# Fitting a nanobody to an Imm33 domain protein

A phenylalanine sits on one of the target's strands, with other aromatic rings nearby and acidic residues around the edges. What should a binder place against such a surface? The target is an Imm33 domain-containing immunity protein from Bacteroidota, and the binder is a nanobody.

Target sequence: MTYKFTDPANTACFVCNHVLNKQRSISYVTHEAEDGFWQFLCGQNDHPNDEDYKVISLEQVITIDASVNDLYDMPLGIGATRNNQSGKWEPFNLN

Starting nanobody: QVQLQESGGGLVQPGGSLRLSCAASGLEEQIYFAGWFRQAPGKEREFVAMIRIRSGSPDYADSVKGRFTISRDNGKNTVYLQMDSLKPEDTAVYYCAAFRKDRDGGVVRITPRSWGQGTQVTVSS

Computed backbone of the complex, before any changes:
């Protein structure tokens, strides 16, 4: 398993349960300027409960979906979306 | 505005224990998660523990799992970090943070709303 990020392997990441349980692919990613966290989400809006999110390490996220290694150099304050697991990442600025 | 005040830091010998408290005030926004982070001199801030306010279920960094326990008292708007078996590498300023859901289009992110000012923990022989 390849780890391309320069962030420490134990960097905290929010994930939704859909991603964690491999029910949906990762389609929405952010690198948060405020806390240095990454978020790896399914991109849908059906997360009403606090139990719908978990905090795991960046190393664990790579185990779930190694394709996010393509974002290894995404700077703080930037996010990326894609339509599906094989789609290209489209960057956007976080506000 | 949510304001957070940490307390309970101090100097302790290796193997000792400390209990940190984080009191919240000004809760006009819904806070879904609260957690502890730490920063040692010359290092980046690192995650320690997170607790879900409604359910009370926690997440821990691997480096503290089994030694630290996060808990909350919703009646007092307070989150605690019980730190046992402390090691010199636990030396850092410990920050409390509160997180909210932040809607951006159709996607909901978990973002920090407030940080405390920090409390020093020093583990030294």
């Amino acid at each position: 398993m390849t780890y391309k990020f320069t962030d420490p392997a134990n960097t905290a990441c929010f994930v939704c349960n859909h991603v964690l349980n491999k029910q949906r692919s990762i389609s929405y990613v952010t690198h948060e300027a405020e806390d240095g966290f990454w978020q790896f989400l399914c991109g849908q809006n059906d997360h009403p409960n606090d139990e719908d999110y978990k905090v795991i390490s960046l190393e664990q996220v790579i185990t779930i979906d190694a394709s996010v290694n393509d974002l290894y150099d995404m700077p703080l304050g930037i996010g990326a979306t894609r339509n599906n697991q094989s789609g290209k990442w489209e960057p956007f600025n976080l506000n | 505005q949510v304001q957070l005040q940490e307390s309970g830091g101090g100097l302790v010998q290796p193997g000792g224990s400390l209990r940190l408290s984080c009191a919240a005030s000004g809760l006009e926004e819904q806070i879904y998660f609260a957690g502890w982070f730490r920063q040692a001199p010359g290092k980046e801030r690192e995650f320690v523990a997170m607790i879900r306010i409604r359910s009370g279920s926690p997440d821990y960094a691997d480096s503290v799992k089994g030694r630290f326990t996060i808990s909350r008292d919703n009646g007092k708007n307070t989150v605690y970090l019980q730190m046992d078996s402390l090691k010199p590498e636990d030396t850092a300023v410990y920050y409390c943070a509160a997180f909210r859901k932040d809607r951006d289009g159709g996607v909901v992110r978990i973002t920090p709303r407030s940080w405390g000012q920090g409390t020093q923990v020093t583990v030294s022989s």

Numbering runs sequentially along each chain rather than by an antibody scheme. All structures and outcomes here are computed, not measured. Each design modifies the best one so far, the parent, and is compared with it.

## 1. V108N and I110V

What's the verdict on V108N and I110V, both in CDR3? No real change in predicted binding. Position 108 still hydrogen-bonds to target Y53 through its backbone, which needs no particular side chain. Valine at 110, one carbon smaller, keeps the packing on target F14 and Y53 and the backbone bond to Q39.

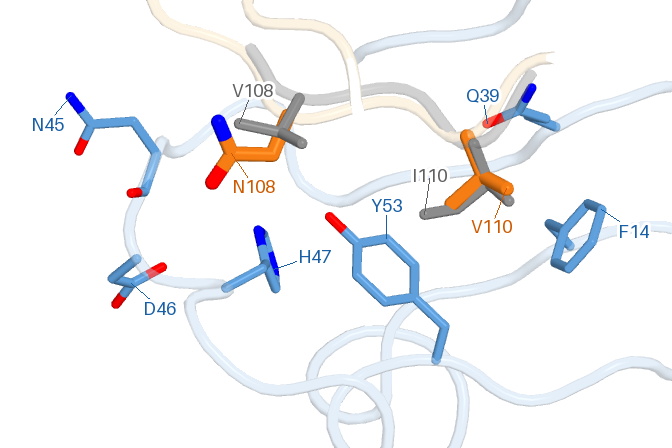
V108N and I110V near target F14, Q39 and Y53, with old side chains gray, new ones orange and target residues blue. The close-ups each come from a single predicted structure, whose polar contacts are dashed; only those that persist from model to model count as bonds in the text.

## 2. R52W and S55H

Do R52W and S55H, in CDR2, do anything to binding? Yes, they are predicted to weaken it. Arginine formed a salt bridge with target E51, and serine hydrogen-bonded to it. Both rings contact target D52 instead, and binder S57 also loses E51. Abandoning that carboxylate may be the cost.

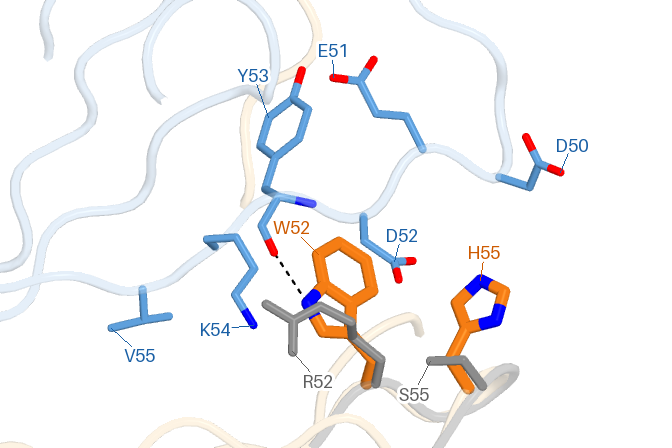
R52W and S55H beside target D50, E51, D52 and Y53.

## 3. R54V and F99I

Imagine the parent with R54V in CDR2 and F99I in CDR3. How does its affinity compare? It is predicted to be comparable. Valine keeps the backbone bond to target D50. Isoleucine loses the ring's packing on target F14, though new contacts elsewhere may compensate.

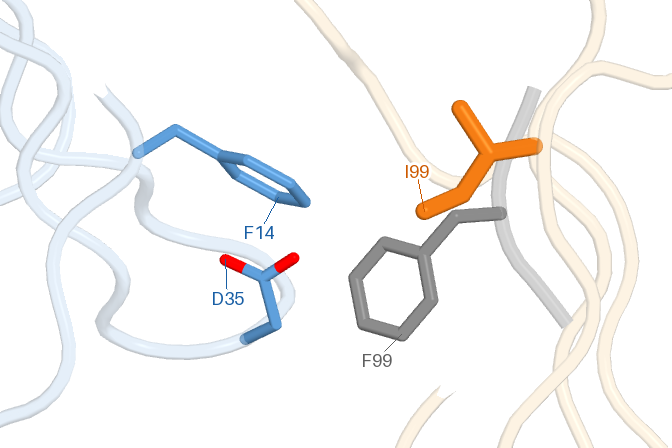
F99I with target F14 and D35.

## 4. S55T and I110V

Is binding enhanced by S55T with I110V? No, the prediction is that it diminishes. Threonine still bonds to target E51, and valine keeps isoleucine's partners. Binder F33 slips off target F14, but the replaced residues' own contacts do not explain the result.

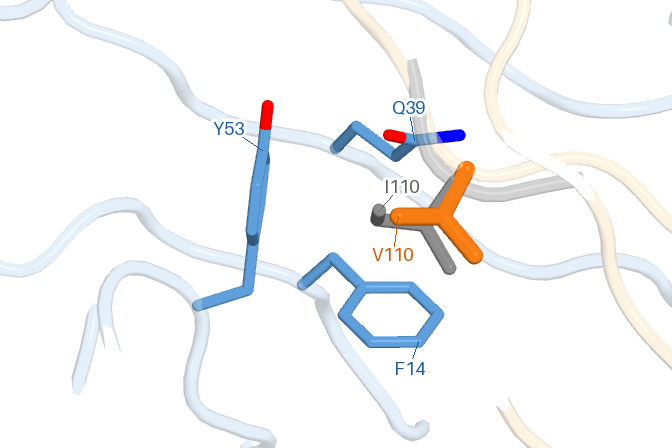
I110V with target F14, Q39 and Y53.

## 5. V108N and P112Q

Would you expect V108N with P112Q, both in CDR3, to bind more tightly or more loosely? More tightly, by prediction, and this becomes the parent. Position 108 keeps its backbone bond, and glutamine lies against target E34 and D35 as proline did. The only new contact is a hydrogen bond from binder Y32 to the backbone of target P48, and neither replacement can claim sole credit.

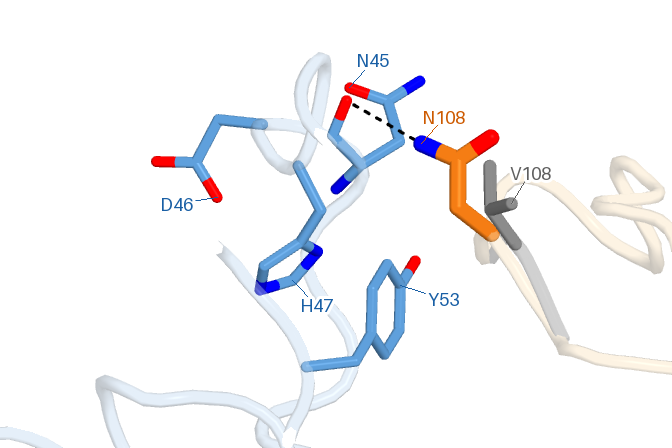
V108N with target N45, D46, H47 and Y53.

## 6. F99Y and I110V

How do F99Y and I110V stack up against the parent? Roughly level in predicted binding. Tyrosine keeps target F14 and can now hydrogen-bond to D35, but it loses target F37, perhaps an even trade. Valine preserves the contacts at 110.

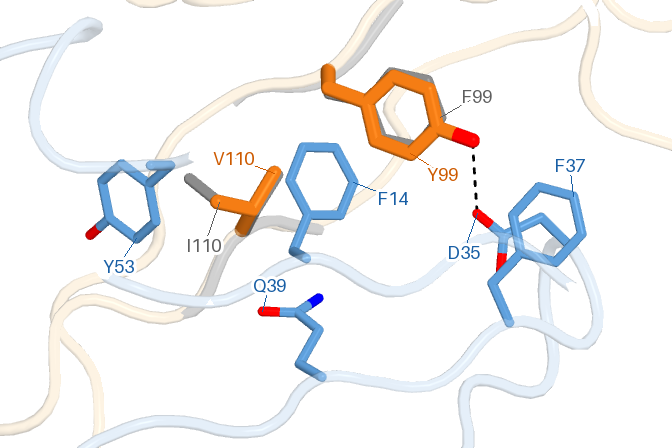
F99Y and I110V among target F14, D35, F37, Q39 and Y53.

## 7. G106H and I110F

What do we make of G106H and I110F in CDR3? Predicted binding is weaker. Histidine, like glycine, only grazes the target. Phenylalanine adds packing on target Q39, but binder N108 loses its bond to target Y53, and binder Q112 leaves target E34. The extra bulk may displace the loop.

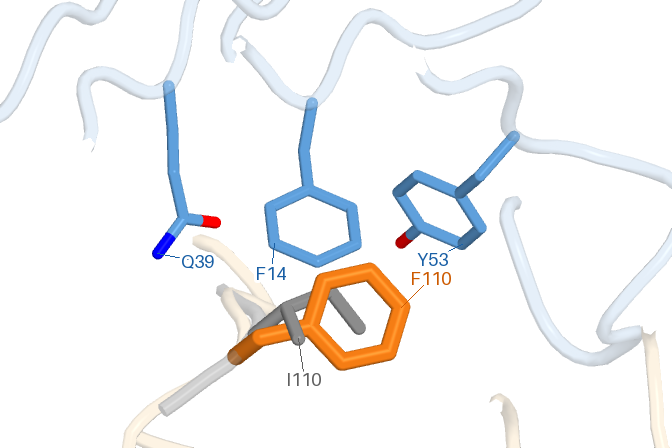
I110F with target F14, Q39 and Y53.

## 8. R52G and N108Q

Do R52G and N108Q change anything? Not really, the pair is predicted to be neutral. Glycine gives up the salt bridge to target E51 and arginine's hydrogen bonds, but also removes a positive charge near target K54. Glutamine exchanges the bond to target Y53 for bonds to N45 and the H47 backbone. Gains may offset losses, so the salt bridge does not appear indispensable.

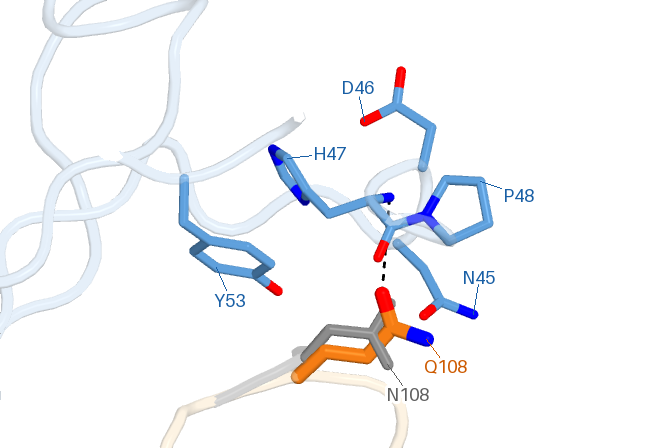
N108Q with target N45, H47, P48 and Y53.

## 9. P58A and Q112L

Suppose we make P58A in CDR2 and Q112L in CDR3. Where does affinity go? Predicted affinity rises, and both are carried forward. Position 58 has no steady target contact before or after, while leucine rests on target E34 and D35 as glutamine did. Binder R109 gains packing on target E32, and binder R52 on target K54. The loops may sit better, but the contacts leave the cause open.

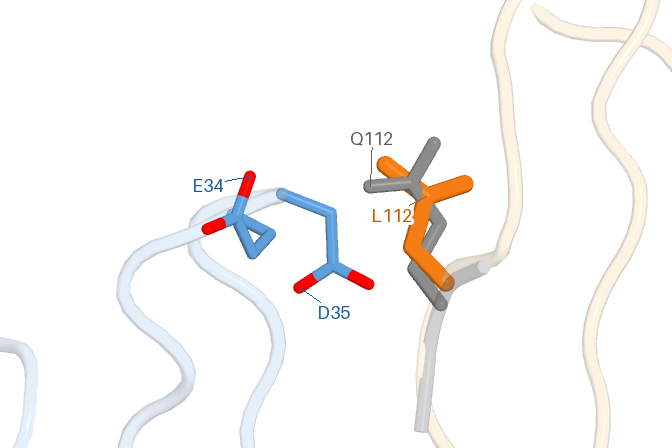
Q112L beside target E34 and D35.

## 10. R52I and S55N

Do R52I and S55N improve binding? No, they reduce it in the model. Arginine lay along target D50, E51 and K54, and serine hydrogen-bonded to both acids. Isoleucine merely brushes target Y53, and asparagine finds no steady partner. Binder R54 and S57 lose their bonds too, suggesting that CDR2 loosens as a whole.

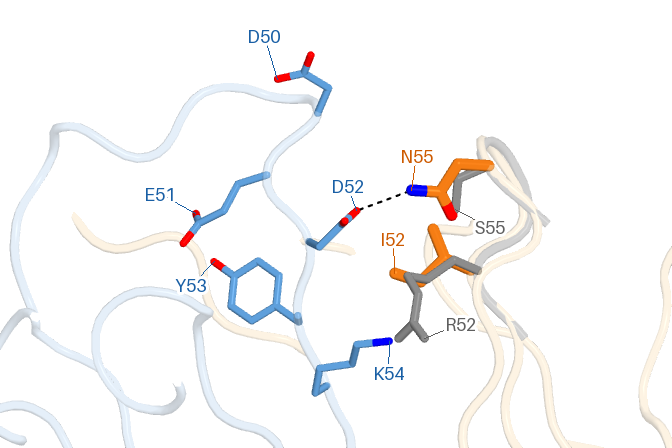
R52I and S55N near target D50, E51, Y53 and K54.

## 11. R52N and I110V

Is the grip tighter or looser with R52N and I110V? Looser, according to the prediction. Asparagine contacts target D50 but lacks arginine's reach to E51, Y53 and K54, and binder R54 and S55 lose their bonds to D50. Valine keeps its contacts, so CDR2 is the likelier cause.

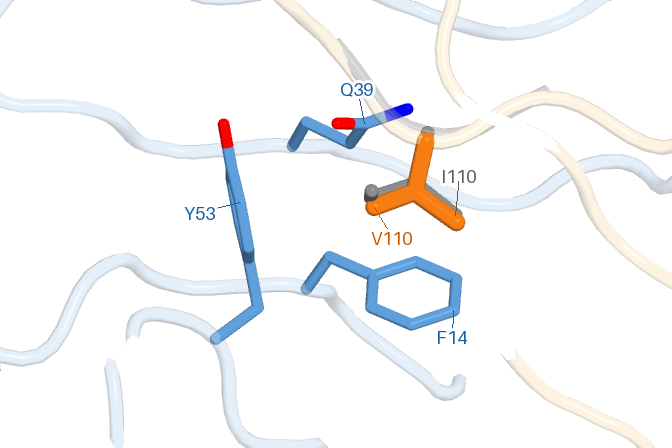
I110V against target F14, Q39 and Y53.

## 12. K101N and G106Y

Where do K101N and G106Y, in CDR3, stand against the parent? Behind it in predicted binding. Lysine bonded to the backbone of target H47 and P48 and packed on Y53. Asparagine keeps H47, loses P48 and meets Y53 with a hydrogen bond instead. Tyrosine only skims the target, and binder N108 loses its backbone bond, as in design 7, which also put a ring at 106.

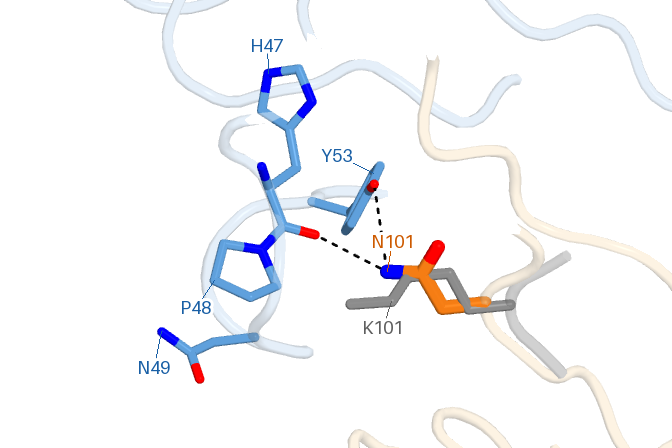
K101N with target H47, P48, N49 and Y53.

## 13. K101I and I110V

What's the verdict on K101I with I110V? Stronger predicted binding, giving a new parent. Isoleucine drops lysine's hydrogen bonds and packs on target P48, N49 and Y53, where proline and tyrosine rings offer nonpolar surface. Valine keeps the same contacts and has accompanied no earlier gain, so 101 is the likelier source, though it is not tested alone.

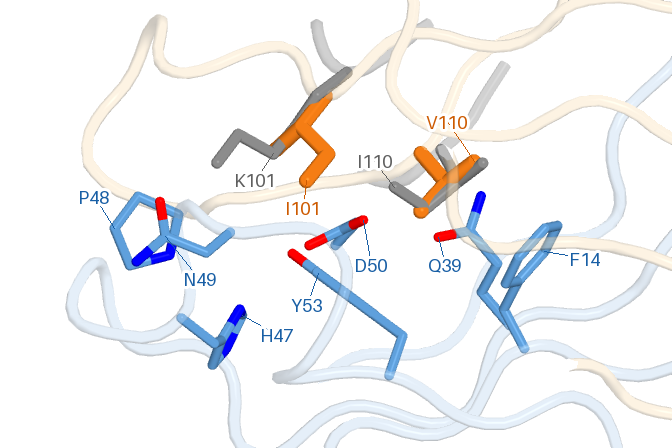
K101I and I110V with target F14, Q39, P48, N49 and Y53.

## 14. R52T and D59E

Do R52T and D59E, in CDR2, affect binding? Yes, they are predicted to weaken it greatly. Threonine loses arginine's bond to the backbone of target Y53, and the longer glutamate loses aspartate's bond to the backbone of target V55. Binder residues 53 to 55 all lose their backbone bonds to target D50. New salt bridges from binder R54 to target D50 and E51 apparently cannot make up for this.

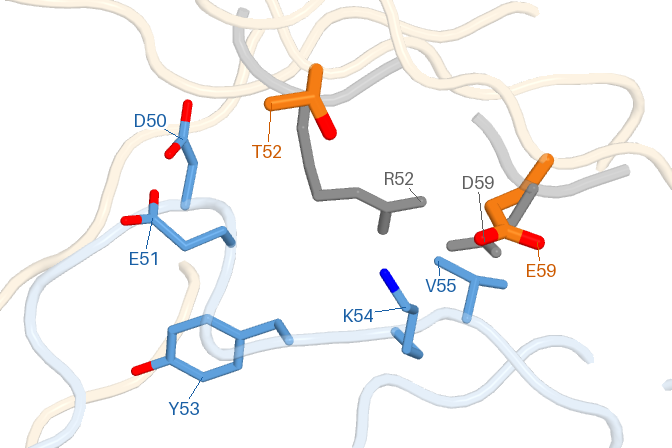
R52T and D59E with target D50, E51, Y53, K54 and V55.

## 15. I53T and V110A

Picture I53T in CDR2 with V110A in CDR3. How does affinity compare? It is predicted to be lower. Threonine loses the backbone bond to target D50. Alanine still touches target F14 and bonds to Q39, but seems too short to reach target Y53. Either loss could matter.

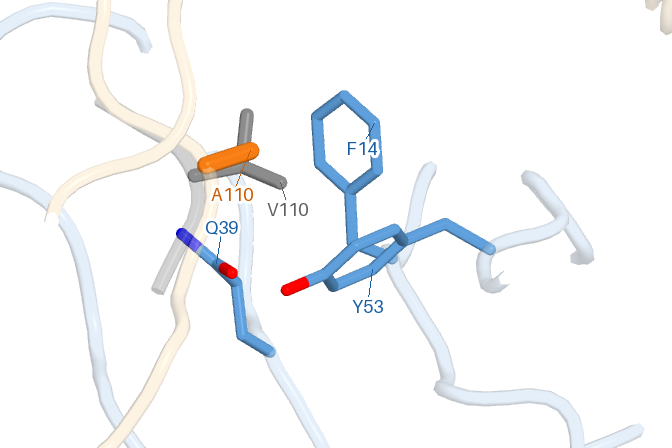
V110A with target F14, Q39 and Y53.

## 16. I53L and F99Y

Is binding enhanced by I53L and F99Y? No, it is essentially unaltered in the prediction. Leucine retains the backbone bond to target D50, and tyrosine again trades packing on target F37 for a hydrogen bond to D35. The parent stays.

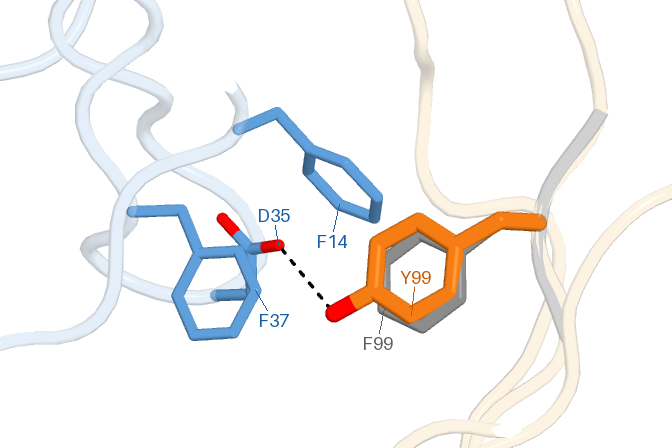
F99Y with target F14, D35 and F37.

## What this target wants

The best design is design 13, which carries P58A, K101I, V108N, I110V and P112L and is predicted to bind far better than the start.

Final nanobody: QVQLQESGGGLVQPGGSLRLSCAASGLEEQIYFAGWFRQAPGKEREFVAMIRIRSGSADYADSVKGRFTISRDNGKNTVYLQMDSLKPEDTAVYYCAAFRIDRDGGVNRVTLRSWGQGTQVTVSS

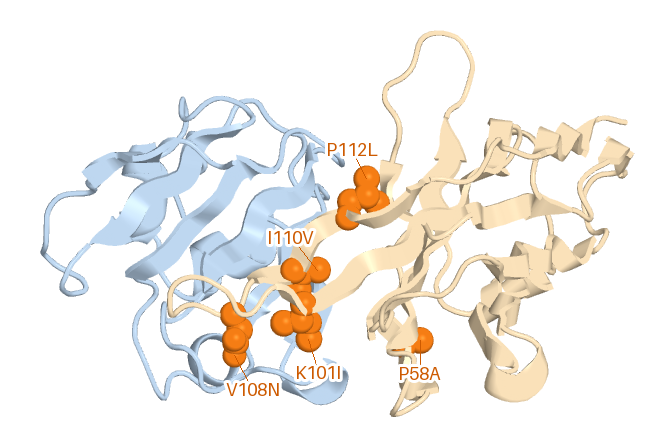
The whole final complex, with the target pale blue, the binder pale orange and side chains that differ from the start as orange spheres.

The predictions favor nonpolar cover for target F14, F37, Y53 and V55, supplied by binder F33, F47, M50, F99 and V110. Position 110 suits valine or isoleucine, while designs with alanine or phenylalanine there fall behind. Position 99 tolerates tyrosine or isoleucine. The favored design also has isoleucine at 101 against target P48 and Y53, and leucine at 112 against target E34.

Around this core, the predictions favor keeping the polar anchors: binder residues 53 to 55 bonding through their backbone to target D50, binder R52 and D59 holding the backbone of target Y53 and V55, binder N108 along target Q44 to P48, and binder R109 paired with target E32.

They argue against rings at 106 and against disturbing CDR2, where every design replacing S55 falls behind, as does every design replacing R52 except the glycine one. Since all replacements come in pairs, these preferences remain inferences.